Mutating a nanobody against an SseB N-terminal domain protein

The target is an SseB protein N-terminal domain-containing protein from an unclassified Leucobacter.

Target sequence: MSDHDIMERLIGEAKAGRLELPELAAEFLGLSVALPSSTDPSEAGVTPVFVDIEGVPFMVVAASTEALRKTAALAGFAVTKRAGDIVSGIAPGLGLLVHTVHDTISFAPEILDDLRAGTSA

Starting nanobody, numbered sequentially rather than by an antibody scheme: QVQLQESGGGLVQPGGSLRLSCAASGSISGFLNMGWYRQPPGKQREWVATIYIFGHADYADSVKGRFAISRDNAKNTVYLQMNDLKPEDTAVYYCNAEKNLRESWGQGTQVTVSS

A model of the two together, with the target as the first chain:
Amino acid sequence: MSDHDIMERLIGEAKAGRLELPELAAEFLGLSVALPSSTDPSEAGVTPVFVDIEGVPFMVVAASTEALRKTAALAGFAVTKRAGDIVSGIAPGLGLLVHTVHDTISFAPEILDDLRAGTSA
Amino acid sequence: QVQLQESGGGLVQPGGSLRLSCAASGSISGFLNMGWYRQPPGKQREWVATIYIFGHADYADSVKGRFAISRDNAKNTVYLQMNDLKPEDTAVYYCNAEKNLRESWGQGTQVTVSS
Repeated sequence: MSDHDIMERLIGEAKAGRLELPELAAEFLGLSVALPSSTDPSEAGVTPVFVDIEGVPFMVVAASTEALRKTAALAGFAVTKRAGDIVSGIAPGLGLLVHTVHDTISFAPEILDDLRAGTSA
Repeated sequence: QVQLQESGGGLVQPGGSLRLSCAASGSISGFLNMGWYRQPPGKQREWVATIYIFGHADYADSVKGRFAISRDNAKNTVYLQMNDLKPEDTAVYYCNAEKNLRESWGQGTQVTVSS
């Protein structure tokens, strides 16, 4: 089972009420994701894509390279990173928007703060 | 909880067009996924189209090129433009919206394409 398929299964479990959002976020940390970049990482480093959700900027990641199609108009490049490394490096006050081929979920800044503090669900 | 109400269904001849609307009781700007499903007579509900918060849209193969989904955040409404309708498009069409794991469903609108 790919990390993308794991992520889609986790989202499904959460929608069914069998997994709470903090628990889903903790499982997410162990996955590899694709981080879209509007610049070529080999030339100019990574320039992440952000979307605004109710006034809060959310950094966009895709659970697989296939899911990157959803952001193709916004970013032509991507790098693979561990989700845990992204969460460790993301600035306070930013959220994380994770999309799969079939689904999307957001982690608010408060959830990311809890994950960085080592609070487990 | 946002309430969703579909409208725009009806009886149409093959080759005709309909535009379905899904009006939400509140703001849709925070919804990550919005879409349409349909349930043909005697069959399981099937996915039709999804529009995502960043504007990308996906379609089932059976409707690609004929149907177009759009969202208007200012009007809190999602649309499904259905062109070149065929008898197999006959179904109850349901609107669906998702805000971070919380789903809302409309009650459905009947589309009948007479053969």

All structures and binding changes here are computer predictions, with nothing measured at the bench.

1. The nanobody takes F54L and A57T in CDR2. F54 rests against target K70, L97 and H99, while A57 has no regular contact. The predicted effect is favorable for binding, making this the working design. L54 keeps target L97 and H99 and adds V60, T71 and L74, while T57 only grazes K70. Leucine may fit this largely nonpolar patch better than a flat ring, though neither mutation is tested alone.

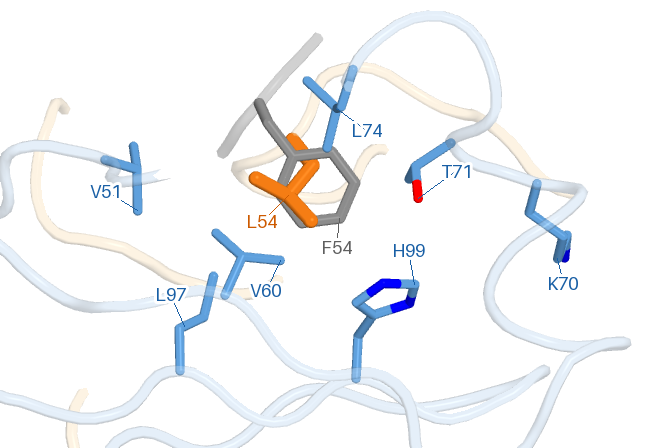
F54L near target V60, T71, L97 and H99, with the old side chain gray, the new one orange and target residues blue. Each close-up shows one of several predicted models, with close polar atoms joined by dashes; the text goes by what most predictions agree on, which may be fewer bonds.

2. L32M changes a CDR1 leucine lying along the target's T104–S106 strand, and K99H changes a CDR3 lysine salt-bridged to target E54. For this mutant, binding probably deteriorates sharply. No reliable pose emerges. Mostly neutral histidine would weaken the charge pair, and flexible methionine may sit less snugly.

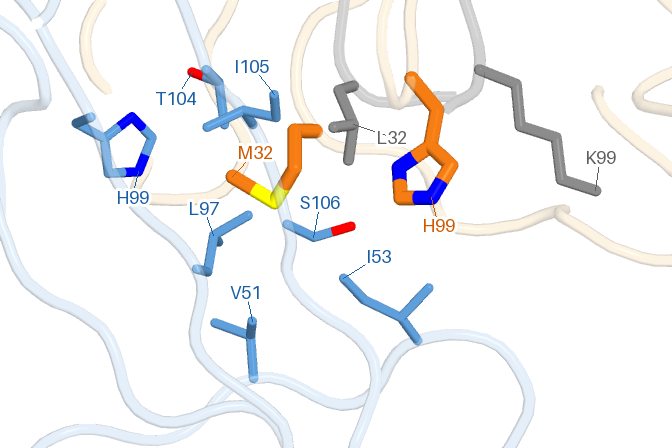
L32M and K99H, with target I53, L97 and T104–S106.

3. G30S, H56A and E98R come together. G30 skims target I53 and E54, H56 contacts target K70 and T71, and E98 pairs with target K15 but sits near acidic D103. The binder is predicted to end up binding better, and all three join the working design. S30 meets target E54, A56 retains K70, and R98 lies against K15 despite their shared charge. Relieving repulsion from target D103 could outweigh the lost salt bridge.

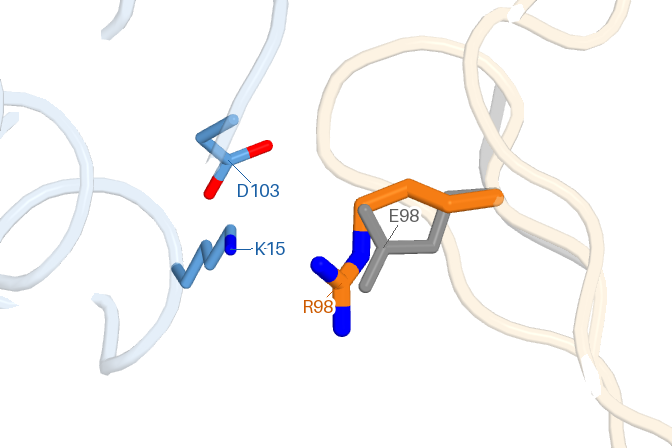
E98R with target K15 and D103.

4. R98I replaces the arginine beside target K15. This form is expected to grip the target far less tightly, and the model cannot place it with confidence. Removing the like-charge pairing evidently isn't enough, and a short, branched hydrocarbon may be ill suited to these charged surroundings.

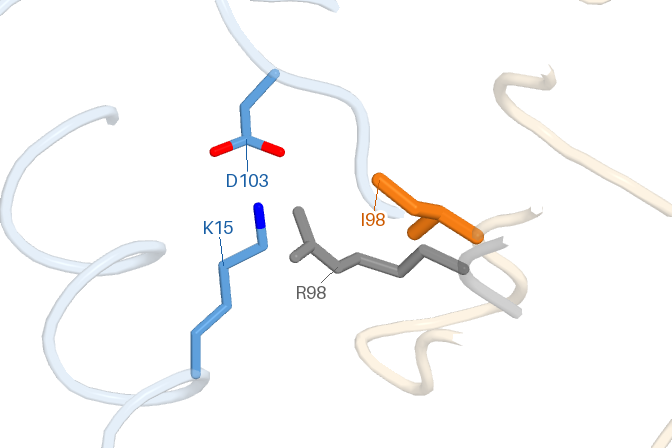
R98I with target K15 and D103.

5. Y52F and N100S alter two hydrogen bonders: Y52 bonds to the backbone of target H102 and touches K70, while N100 bonds to the backbone of target S106. The modelled effect on binding is favorable, so both enter the working design. F52 settles against target H99 and H102–T104, binder D58 gains a hydrogen bond to H102, and S100 only brushes target L21 and I105. Losing the hydroxyl may let the ring seat more fully.

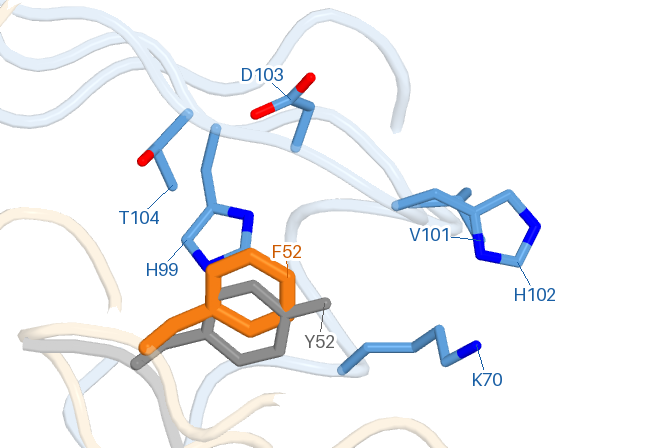
Y52F with target K70, H99 and H102–T104.

6. I53V and A56F sit in CDR2, where binder I53 contacts the target's own I53 and L97, and A56 contacts target K70. Binding probably deteriorates badly. With no dependable pose, I can only suggest that valine falls short of the hydrophobic patch or that phenylalanine crowds the edge.

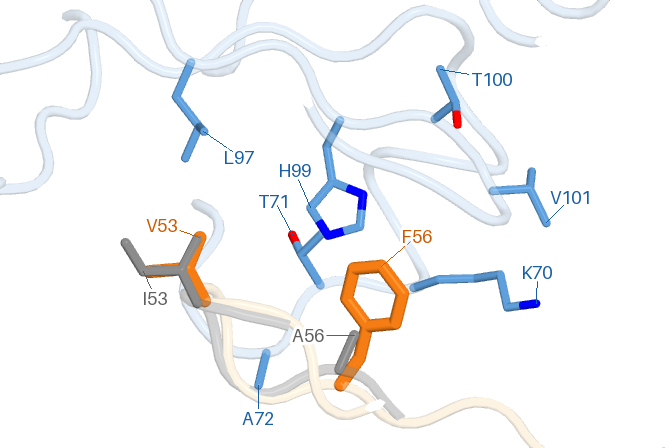
A56F and I53V laid onto the earlier design's pose, near target K70, T71 and L97.

7. L32P and I53R swap the binder side chains covering target T104–S106 and target I53 and L97, respectively. The binder ends up binding much worse in the prediction, and no convincing complex forms. Proline could distort CDR1, and arginine would bring charge onto a greasy surface.

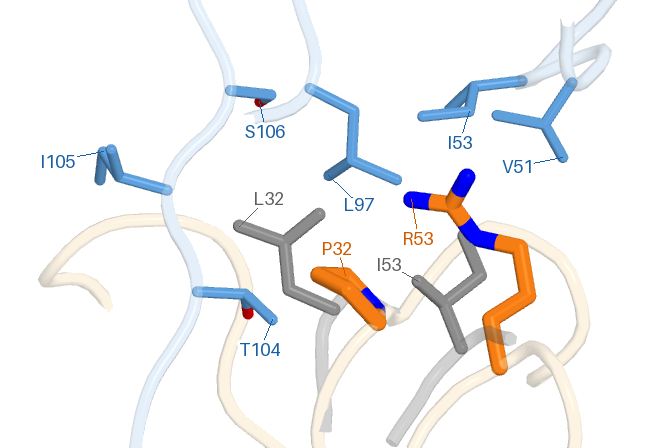
L32P and I53R overlaid on the earlier design's pose, with target I53, L97 and I105.

8. S30G and L32A trim CDR1, where S30 touches target E54 and L32 covers target T104–S106. This form is predicted to hold the target far less tightly, and its placement is uncertain. Earlier working designs tolerate G30, so I suspect the lost leucine bulk.

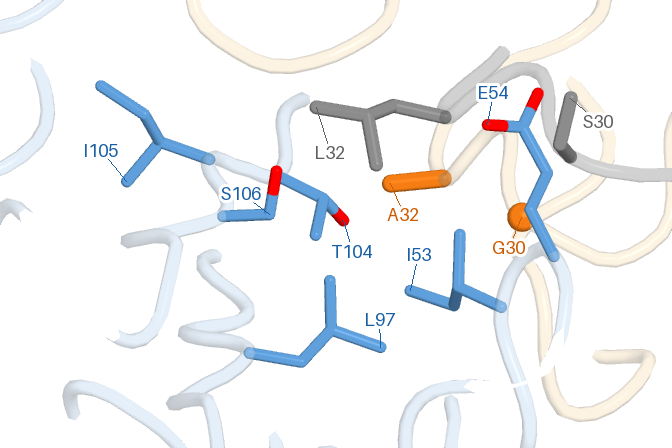
L32A and S30G with target E54 and T104–S106.

9. This mutant combines F52Y, S100T and L101N. F52 lies on target H99 and H102–T104, S100 grazes target L21 and I105, and L101 nestles among target A14, K15, L21 and I105. The computed effect on binding is strongly unfavorable, with no trustworthy pose. An amide in that mostly hydrophobic nook is a plausible cause, but it isn't isolated.

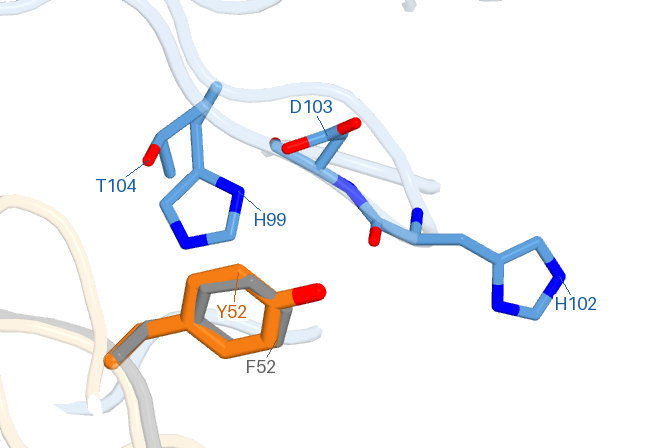
F52Y superposed on the earlier design's pose, beside target H99 and H102–T104.

10. K99L alone replaces the lysine paired with target E54. For this mutant, binding probably falls steeply. L99 makes only glancing contact with target I53 and E54, and binder S30, F52 and I53 each lose a contact, although I53 gains target V51. The salt bridge likely steadies the wider interface, which also fits the K99H mutant.

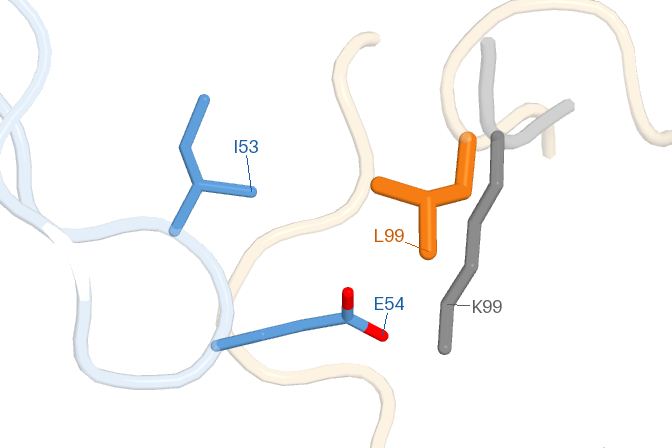
K99L with target I53 and E54.

11. S30Y, I53L and D58Q change the binder's contacts with target E54, with target I53 and L97, and with target H102, respectively. The binder is expected to end up binding far worse, and no pose is credible. Added bulk at 30, shifted branching at 53 or lost charge at 58 could each be responsible.

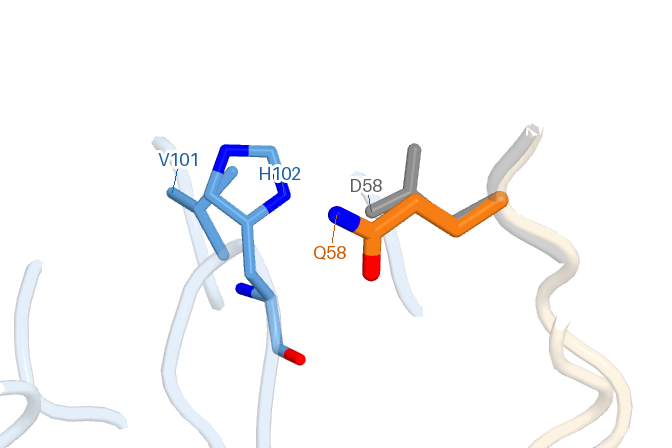
D58Q laid onto the earlier design's pose, near target V101 and H102.

12. F52Y and D58E both involve target H102, which F52 leans on and D58 hydrogen-bonds to. This form's modelled grip is much looser, with no settled pose. Tyrosine is tolerated in earlier working designs, but its hydroxyl and the longer acid may disturb the present arrangement around that histidine.

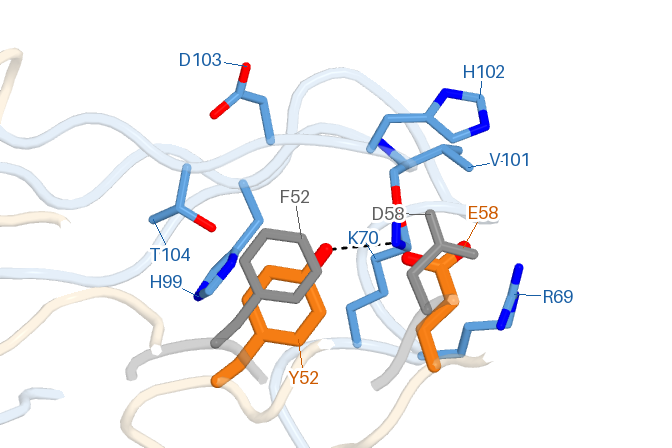
F52Y and D58E with target H99 and H102–T104.

13. N33A shortens a CDR1 asparagine that now only skims target D103 and T104. The predicted effect is favorable for binding, and this becomes the working design. A33 has no consistent target contact, so its own contacts don't explain the gain. It may leave room for binder R98, which in this design salt-bridges target D103 and hydrogen-bonds to the T104 backbone.

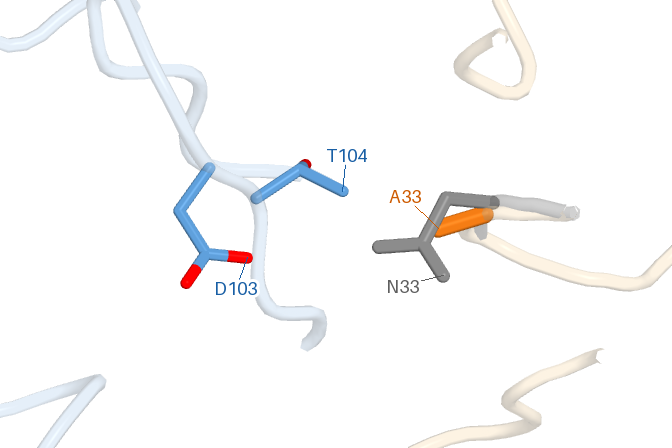
N33A with target D103 and T104.

14. F52L, L54F and R98S change the ring on target H99 and H102–T104, the leucine on target V51, V60, T71 and L97, and the arginine at target K15, D103 and T104. Binding probably deteriorates severely. The model offers no firm pose, and with three well-connected side chains changed, the loss cannot be apportioned.

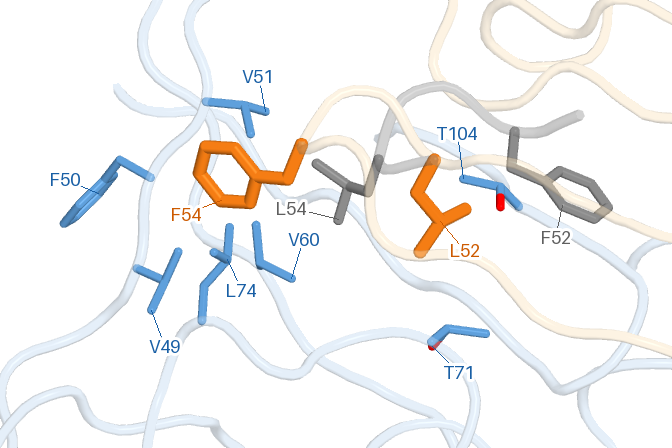
L54F and F52L with target V51, V60, T71 and T104.

15. A56D, R98K and S100N replace that same arginine and two light contacts, A56 near target K70 and S100 near target I105. The binder ends up with much worse predicted binding. D56 meets target K70 and N100 regains its bond to target S106, but K98 merely grazes K15, and binder D58 loses its bond to target H102. Positive charge alone may not substitute for arginine's reach and hydrogen bonding.

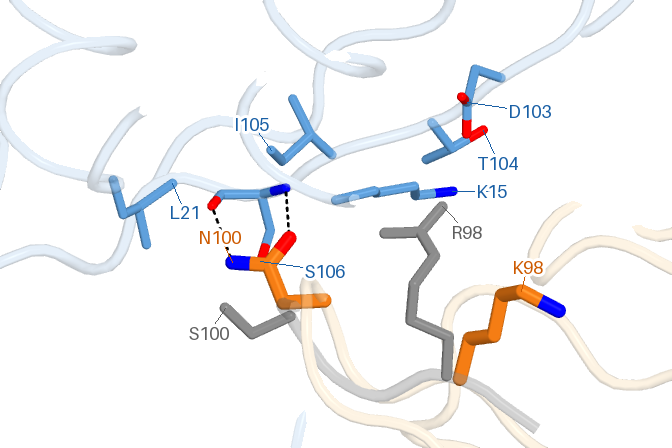
R98K and S100N with target K15, D103 and S106.

16. R98T singly replaces the arginine bonded to target D103 and T104. This form is computed to grip far less tightly. T98 loses both bonds and hardly reaches target K15, while binder I53 slips off target L97 and binder L101 off K15. Threonine seems too short to bridge the gap.

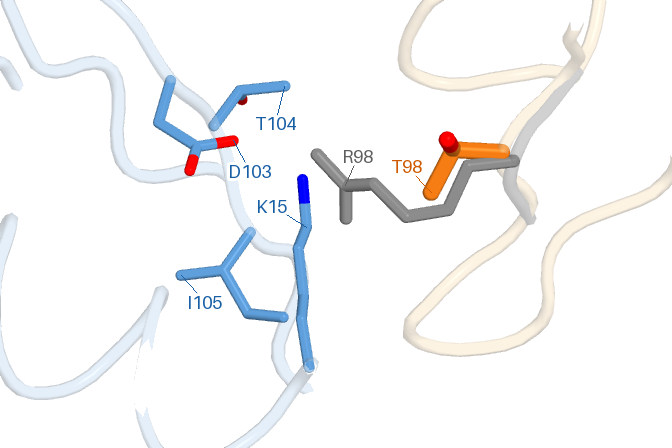
R98T with target K15, D103 and T104.

17. R98S puts serine in place of the arginine spanning target K15, D103 and T104. The expected effect on binding is highly unfavorable. S98 keeps only a faint touch on K15, and target L97 trades binder I53 for binder L32. Again, a small hydroxyl side chain apparently cannot replace the long-reaching bonds.

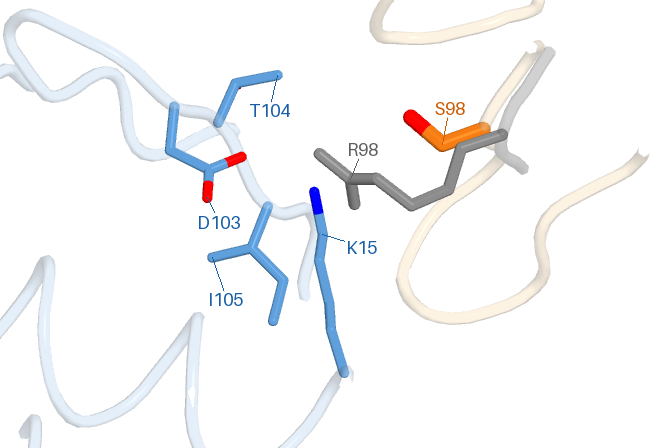
R98S with target K15, D103 and T104.

18. L32G, G55E and S100K change the leucine on target T104–S106, a glycine without regular contacts, and the serine near target L21 and I105. Binding probably drops a long way, and the pose is unresolved. Glycine strips away the strand packing, though either new charge could also contribute.

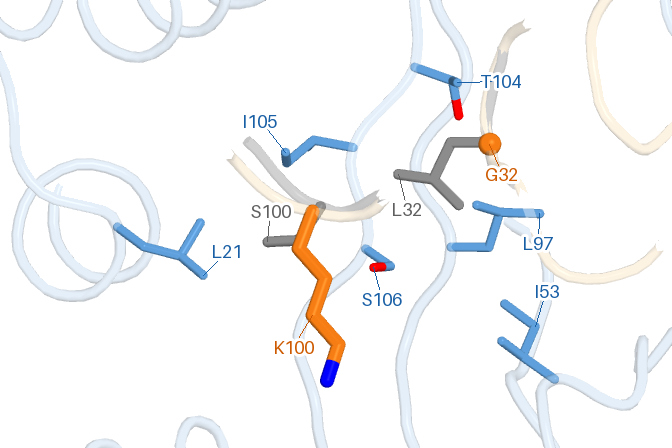
L32G and S100K overlaid on the earlier design's pose, with target L21 and T104–S106.

19. R98H and S100T alter the arginine anchored on target D103 and T104 and the serine brushing target L21 and I105. The binder is predicted to end up binding far worse. H98 hydrogen-bonds to target K15 but loses D103 and T104, and T100 has no lasting contact. New contacts from binder S30 and A56 seemingly don't make up for the missing anchor.

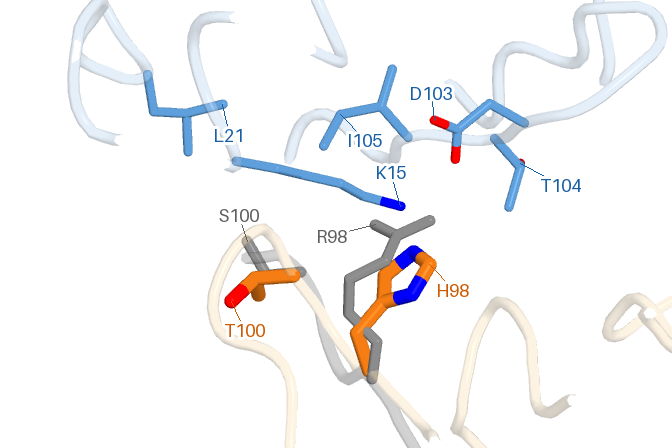
R98H and S100T with target K15, L21, D103 and T104.

The best design overall is mutant 13, carrying G30S, N33A, Y52F, F54L, H56A, A57T, E98R and N100S. It has a confidently modelled interface and far better predicted binding than the start.

Final sequence: QVQLQESGGGLVQPGGSLRLSCAASGSISSFLAMGWYRQPPGKQREWVATIFILGATDYADSVKGRFAISRDNAKNTVYLQMNDLKPEDTAVYYCNARKSLRESWGQGTQVTVSS

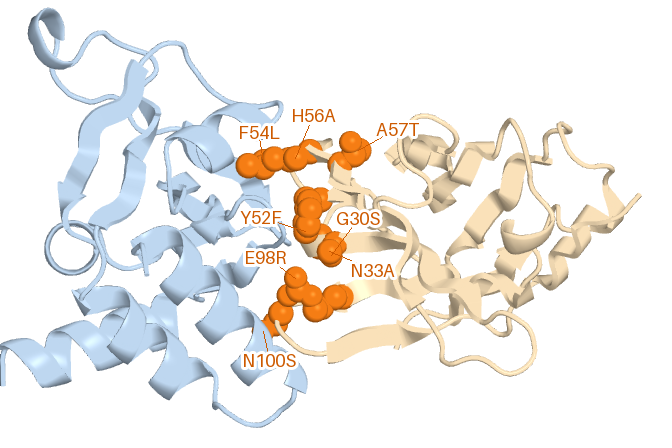
The final complex, with the target pale blue, the binder pale orange and side chains that differ from the start as orange spheres.

The predictions favor a binder that covers the target's exposed strands with nonpolar side chains and pins the neighboring loops with charge pairs. Single mutations give the clearest evidence: keep arginine at binder 98 for target D103 and the T104 backbone, even beside K15, keep lysine at 99 for target E54, and prefer alanine to asparagine at 33.

The rest is less certain, because it comes from combined mutations. The models favor binder L32 on target T104–S106, I53 on target I53 and L97, L54 on target V51, V60, T71 and L97, and L101 among target A14, L21 and I105. Around target H102, they favor a hydroxyl-free ring at binder 52 and a short acid at 58, with small residues at 30, 56 and 100 along the rim. Avoid shortening or neutralizing the two basic anchors, shrinking the hydrophobic side chains at 32 and 53, or putting polar groups on the nonpolar patches.